# Editing a minibinder against a Streptomyces DUF985 protein

An arginine with a long, positively charged side chain stands out in a loop-rich site on the target, a DUF985 domain-containing protein from Streptomyces. A 76-residue helical minibinder was edited against this protein.

Target sequence: MITSLWESPVHTAQLASDVLARVAADSGLLPSLLPTGHPGRDLTWTSRTEQWKGGFHAGLRHGTGAWCALIVLDARTSHAETLSGAVVLHDPRAGAANVGLPGLPWGRPLTLTTRPGLLAVVPGWLGWQVAPVRADDERTVLTADSA

Starting binder: GRKEKVEEFKKFIKENVPDLSKENKEFIVDIYDGITVYKDKKERIKIFKEHVMFALQGKITKKDVALLLDYLAKYN

Computed backbone of the complex, before any changes:
């Protein structure tokens, strides 16, 4: 048997537009949007809404509790397939970036396109960045931290 | 203007960094366009380098990064 230790459980989903509208109006719904059995469902969450306007970027950051969540509430995007304002998740494993084997995802960042309805929930210790937002783009993002 | 500068940069990438995937080239262009809102040239170059080197680690060579930074120093 192979045992996995220190997993980095990342959950992503695309919220339906009616669900998105409801969580935008009531961030208290956030725990109910997590998968059945997700530990975050039983935790207290603190959330805030951020506006990422043209020129916004963020260097490496992480959450403050057990889990960190992000929901893209709205976006003005000049191109449907843009990586402007993308959320880039780090591989947290020390030394992973030094692995050069084909087919292994170790050290590879995971890039999430910030389209309306994106839900991402990651461990609070997971590092992430926000790519610079193009001058003509905007994002309205609910960010949250669990206890 | 800005759109013309972005198109010139796209041409430079196609001609000088042809081995990058389409998706990686598009990411670099998005970063370039995104930094145009900053007035300080040194700040624009710093932000570009940080995001490109992080997101494309293991996919872009130091030589290619140097070419991109030289372009920004000259034409940005």
């Amino acid at each position: 048997m192979i045992t996995s230790l220190w997993e980095s459980p990342v959950h992503t989903a695309q919220l339906a537009s009616d669900v998105l509208a409801r969580v935008a109006a009531d961030s208290g719904l956030l725990p109910s949007l997590l998968p059945t059995g997700h530990p975050g469902r039983d935790l207290t969450w603190t959330s805030r809404t951020e506006q990422w306007k043209g020129g916004f970027h963020a260097g490496l950051r992480h959450g403050t509790g057990a889990w960190c969540a992000l929901i893209v509430l709205d976006a003005r995007t000049s191109h449907a397939e843009t990586l402007s304002g993308a959320v880039v998740l780090h591989d947290p494993r020390a030394g992973a970036a030094n692995v050069g084997l084909p087919g292994l995802p170790w050290g590879r960042p995971l890039t999430l396109t910030t389209r309306p309805g994106l839900l991402a929930v990651v461990p609070g210790w997971l590092g992430w960045q926000v790519a610079p937002v193009r001058a003509d783009d905007e994002r309205t993002v609910l960010t949250a931290d669990s206890a | 203007g800005r759109k013309e500068k972005v198109e010139e940069f796209k041409k430079f990438i196609k001609e000088n960094v042809p081995d990058l995937s389409k998706e990686n080239k598009e990411f670099i262009v998005d970063i370039y366009d995104g930094i145009t809102v900053y007035k300080d040239k040194k700040e624009r170059i710093k932000i570009f380098k940080e995001h490109v080197m992080f997101a494309l680690q293991g996919k872009i060579t130091k030589k290619d990064v140097a070419l991109l930074l030289d372009y920004l120093a000259k034409y940005n």

All structures and effects on binding were computed by a predictive model, not measured. Each mutant was made from and compared with the current lead, the best design at that point. Target residues are labelled as such, and all others belong to the binder.

## 1. D30E+D33T

Two helix 2 aspartates became a longer glutamate and a neutral threonine. Their original partners were unknown, because the starting design could not be placed reliably on the target. The mutant ranked worse. It also lacked a dependable placement, so no contact explained the decline.

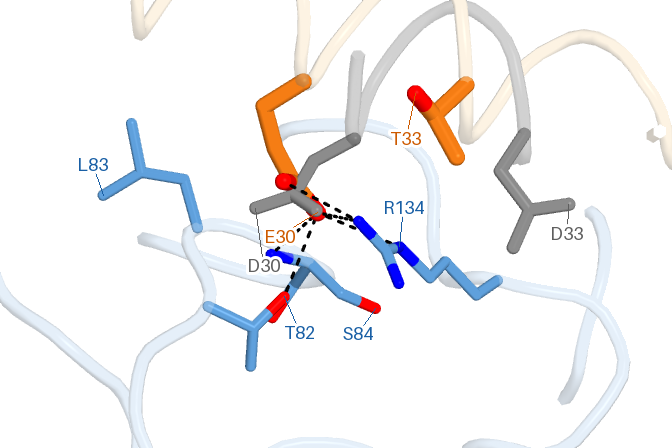
D30E+D33T near target T82, L83, S84 and R134, with old side chains gray, new ones orange and target residues blue. The close-ups each come from a single predicted structure, whose polar contacts are dashed; a bond that most other predictions lack is treated as absent in the text.

## 2. I35V+V37K+L68I+A73D

Helix 2 lost a methyl group and gained a positive charge, while helix 4 received an isoleucine and a negative charge. The calculation disfavored the combination. With the binding mode still uncertain, no single edit could be blamed.

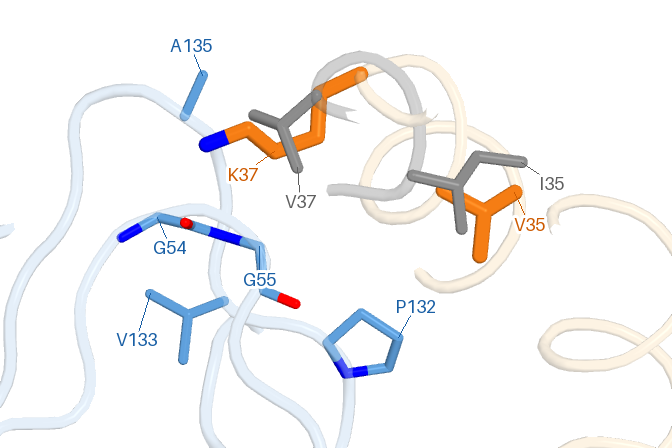
V37K+I35V with target G54, G55, P132, V133 and A135.

## 3. V37F+Y38N

A helix 2 valine became aromatic, and the adjoining loop tyrosine became a small amide. This mutant was expected to be a weaker binder. No reliable arrangement emerged to show why.

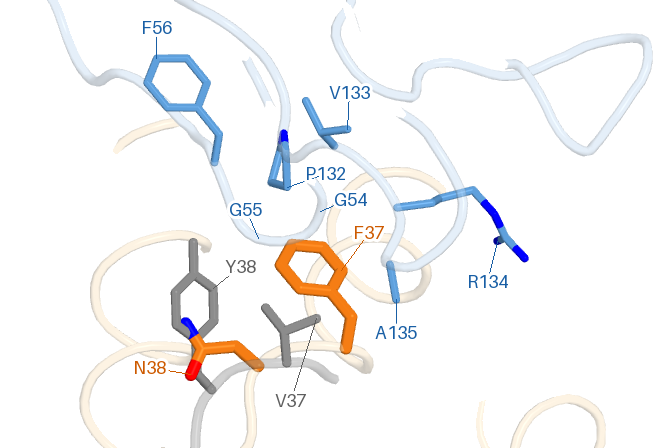
V37F+Y38N with target G54 to F56 and P132 to A135.

## 4. V37I+Y38Q

The same positions received isoleucine and glutamine. The modelled interaction got weaker, and the placement stayed unresolved. Mutants 3 and 4 both enlarged residue 37 while removing the tyrosine, so these effects could not be separated.

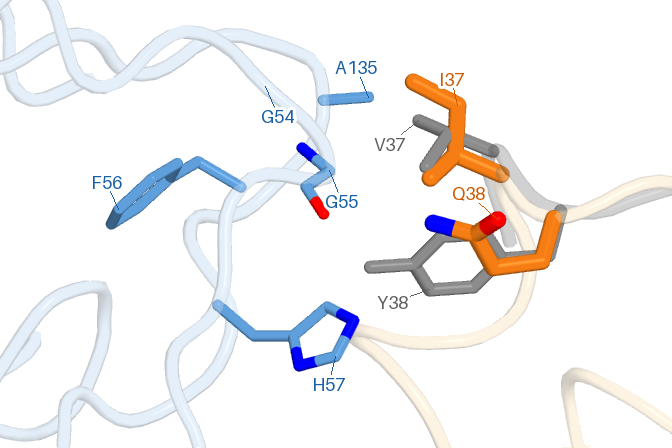
V37I+Y38Q with target G54 to H57 and A135.

## 5. E23D+D33E

One helix 2 acid was shortened and another lengthened, preserving charge. The pair ranked worse, with no trustworthy contacts to interpret, and the starting design remained the current lead.

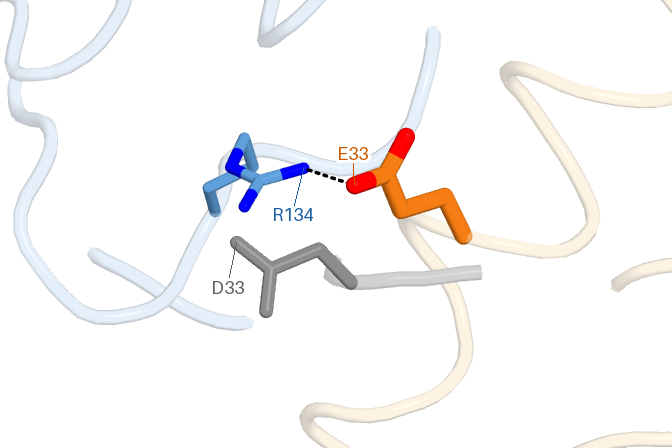
D33E with target R134.

## 6. V37T+F54K

Valine in helix 2 became the similarly shaped threonine, and phenylalanine in helix 3 became lysine. The mutant ranked far better and became the current lead.

The binder now had a defined position, with T37 against target G55 and A135, and K54 against target H90 and Q129. A flexible, charged side chain may have suited those two polar neighbors better than a phenyl ring, although this mutant did not isolate either edit.

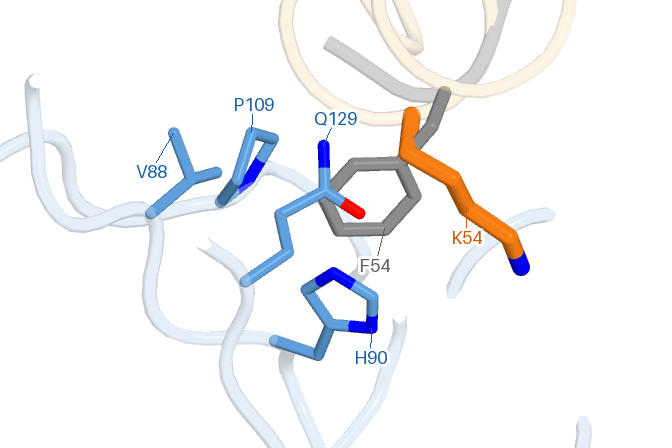
F54K with target V88, H90, P109 and Q129.

## 7. R2P+F27Y+I31M+E50F

R2 had touched target A135 and formed a salt bridge with target D136. F27 had nestled among target L83, A86, T111 and A131, I31 had rested on target P132, and E50 had grazed target G59, L60 and Q129.

The calculation strongly disfavored the replacements, and the defined placement disappeared. Losing the salt bridge or pushing a hydroxyl into a largely nonpolar patch could each have contributed.

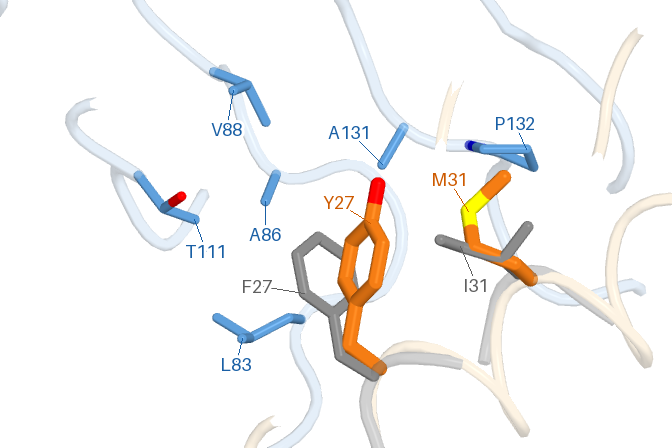
F27Y+I31M overlaid on the earlier design's pose, with target L83, A86, T111, A131 and P132.

## 8. D33W+I47L

D33 had formed a salt bridge with target R134 and a hydrogen bond to the backbone of target A135. In helix 3, I47 had leaned on target H57. The modelled interaction became much weaker, leaving no credible binding mode. Tryptophan's inability to replace the charge pair was a plausible cause, though the leucine may also have mattered.

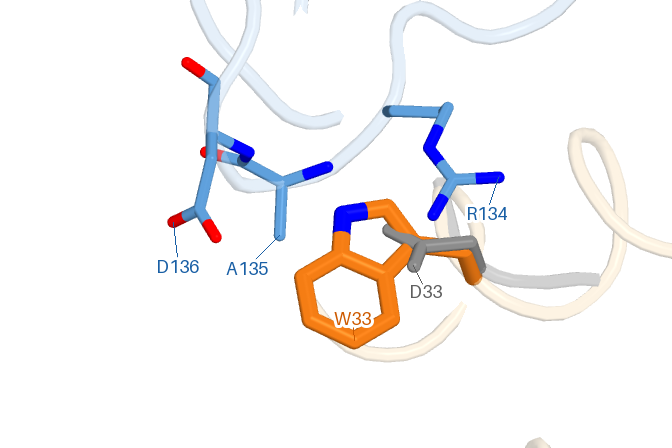
D33W overlaid on the earlier design's pose, with target R134, A135 and D136.

## 9. I13V+A55S

I13 in helix 1 had made no consistent target contact, while A55 in helix 3 had touched target V88. The calculation favored the mutant, and both edits were carried forward.

S55 kept the contact with target V88, and E23 newly met target L83. A subtle adjustment of the helices was possible, but the contacts did not reveal which edit helped.

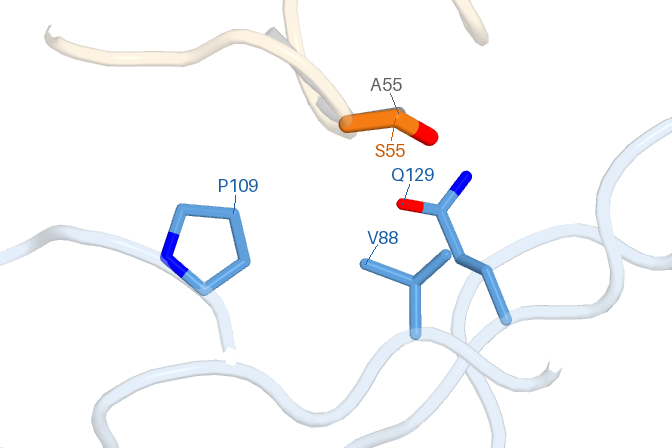
A55S with target V88, P109 and Q129.

## 10. D33M+K54E

These edits removed the acid paired with target R134 and reversed the charge lying against target H90 and Q129. The result was expected to be a much weaker binder and could not be positioned reliably. As in mutant 8, the lost salt bridge was a likely factor, here confounded by the change at position 54.

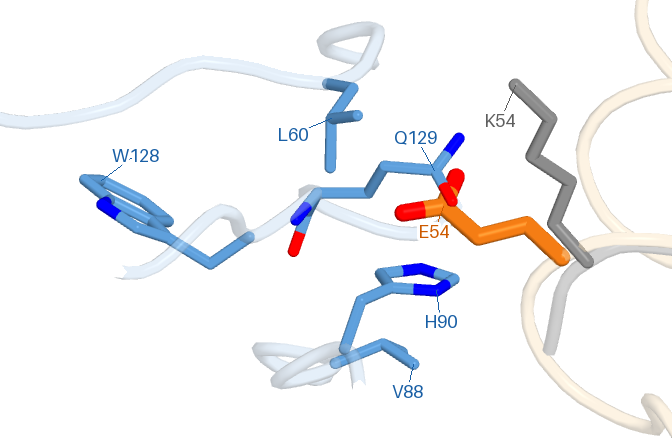
K54E overlaid on the earlier design's pose, with target L60, V88, H90, W128 and Q129.

## 11. K10R+I35V

K10 in helix 1 had no regular target partner, and I35 had only brushed target P132. The mutant ranked about the same, and neither edit was kept. V35 retained the light touch, while R10 approached the like-charged target R134. Both substitutions were probably too conservative and peripheral to matter much.

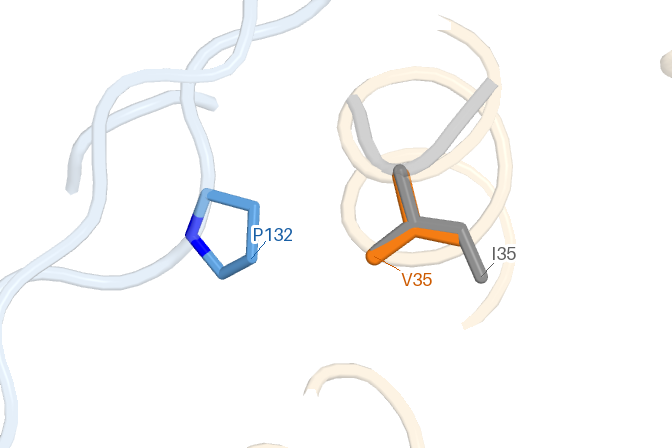
I35V with target P132.

## 12. K22E+T37K

In helix 2, K22 had lacked a lasting contact, whereas T37 had fitted against target G55 and A135. This mutant ranked far worse. Neither new residue engaged the target consistently, suggesting that a long, charged lysine could not occupy threonine's small niche. The charge reversal at position 22 may have added to the cost.

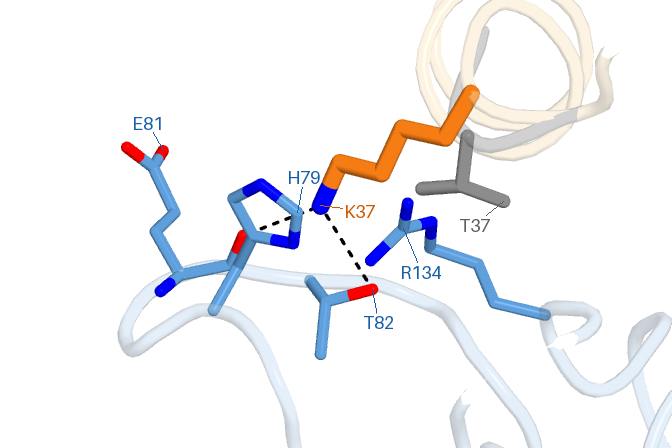
T37K with the old binder overlaid on the new pose, showing target H79, E81, T82 and R134.

## 13. E50R+G58A

E50 had skimmed target G59 and Q129, and the loop residue G58 had lightly touched target R108. The modelled interaction weakened.

R50 only grazed target H57 and Q129, and A58 had no stable partner. Q57 gained contact with target P109, but E23, F27 and S55 lost target L83, T111 and V88, respectively. These scattered losses suggested that the binder had shifted, perhaps because its loop needed glycine's flexibility.

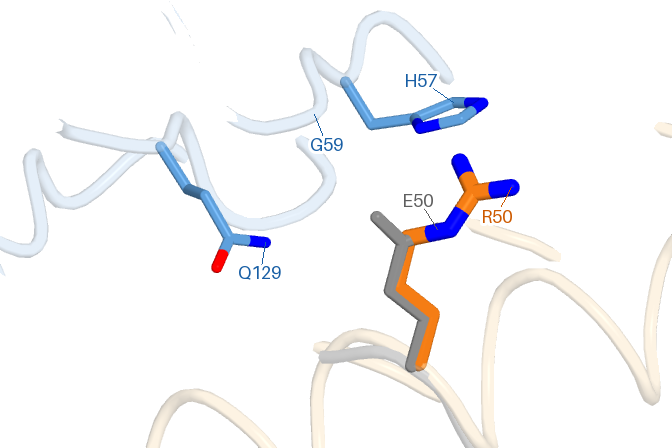
E50R with target H57, G59 and Q129.

## 14. D30E+I47M

D30 had hydrogen-bonded to target T82 and the backbone of target L83 and S84, while forming a salt bridge with target R134. I47 had contacted target H57.

The mutant was heavily disfavored by the calculation and had no dependable pose. Glutamate preserved the charge, but its extra methylene may have carried the carboxylate out of a closely spaced network. An effect of methionine could not be excluded.

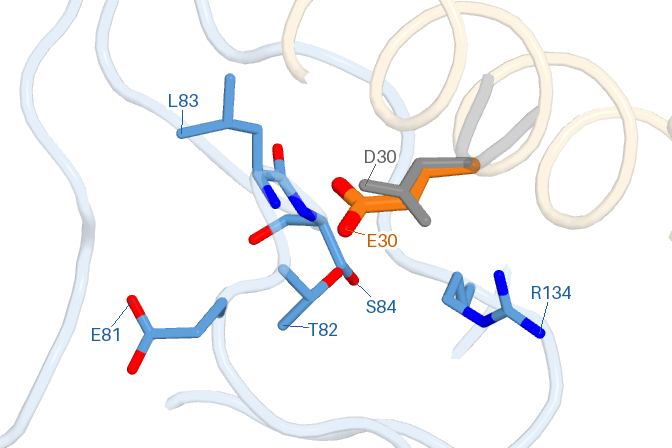
D30E overlaid on the earlier design's pose, with target E81 to S84 and R134.

## 15. K3Y+I31L+E50F+K54A

K3 had brushed target D136, and E50 had skimmed target G59 and Q129. I31 had sat on target P132, and K54 on target H90 and Q129. Predicted binding was far weaker, and the placement became uncertain. Loss of K54 was one candidate cause, since no design lacking it had a well-defined pose.

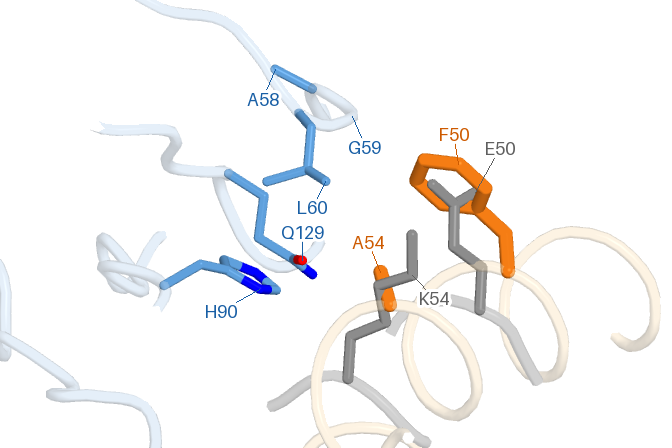
K54A+E50F with target A58 to L60, H90 and Q129.

## 16. T37V+E50Y+Q57L+K59Y

T37 had contacted target G55 and A135, and E50 had just reached target G59 and Q129. In the loop after helix 3, Q57 had hydrogen-bonded to the backbone of target G107, while K59 had no consistent partner. The mutant ranked better and became the current lead.

V37 added target G54 to its contacts. Y50 lay against target G59 and hydrogen-bonded to the backbone of target L60, a bond unavailable to the phenylalanine side chain tried earlier. L57 met target A97 in place of its former bond, and Y59 rested on target R108. Elsewhere, the G58 backbone bonded to target R108, F27 regained target A86, and K54 lost target Q129.

Broader packing probably outweighed the losses, though no edit was isolated. The return to valine also suggested that F54K had driven the gain in mutant 6.

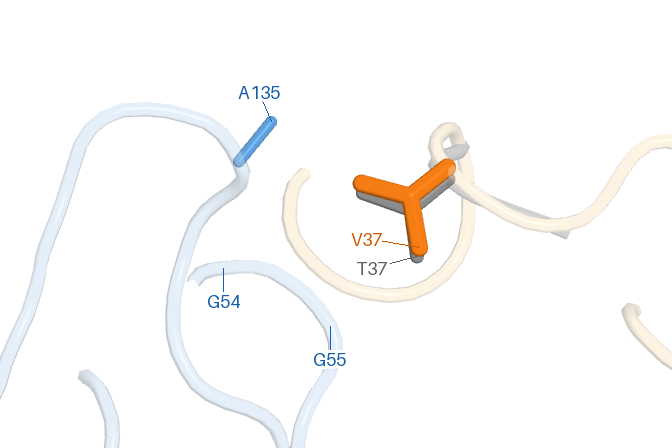
T37V with target G54, G55 and A135.

## The final design and what the target wants

Mutant 16 was the best overall and ranked far better than the start, from which it differed by I13V+E50Y+F54K+A55S+Q57L+K59Y. Its interface was predicted with confidence.

Final binder: GRKEKVEEFKKFVKENVPDLSKENKEFIVDIYDGITVYKDKKERIKIFKYHVMKSLLGYITKKDVALLLDYLAKYN

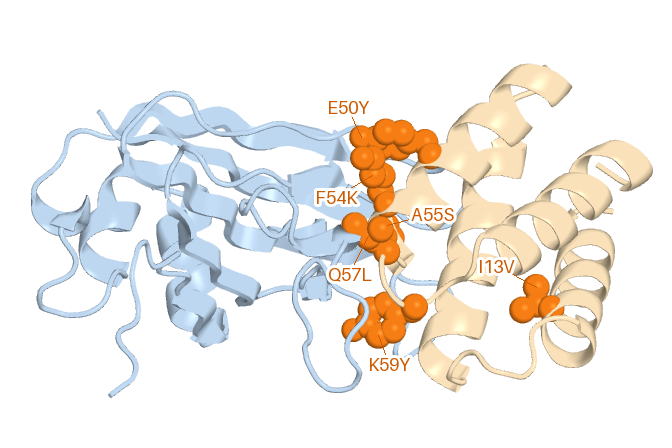
The final complex, with the target pale blue, the binder pale orange and side chains that differ from the start as orange spheres.

On helix 2, the predictions favored short acids at positions 30 and 33, each pairing with target R134 and bonding to nearby backbone. Nonpolar residues surrounded them: F27 against target L83 and A131, I31 and I35 on target P132, and a small branched residue at position 37 beside target G55, where threonine also fitted. From helix 1, R2 paired with target D136.

On helix 3, the favored design placed lysine at position 54 against target H90, I47 and H51 against target H57, and H51 and S55 in hydrogen bonds with target Q129. Tyrosines at positions 38 and 50 combined packing with bonds to the target backbone. L57, G58 and Y59 extended the interface to target A97 and R108.

The predictions disfavored mutants that lengthened or neutralized D30 or D33, enlarged residue 37, or replaced I31, I47, K54 or G58. Because every mutant combined edits, these preferences for individual positions remained inferences.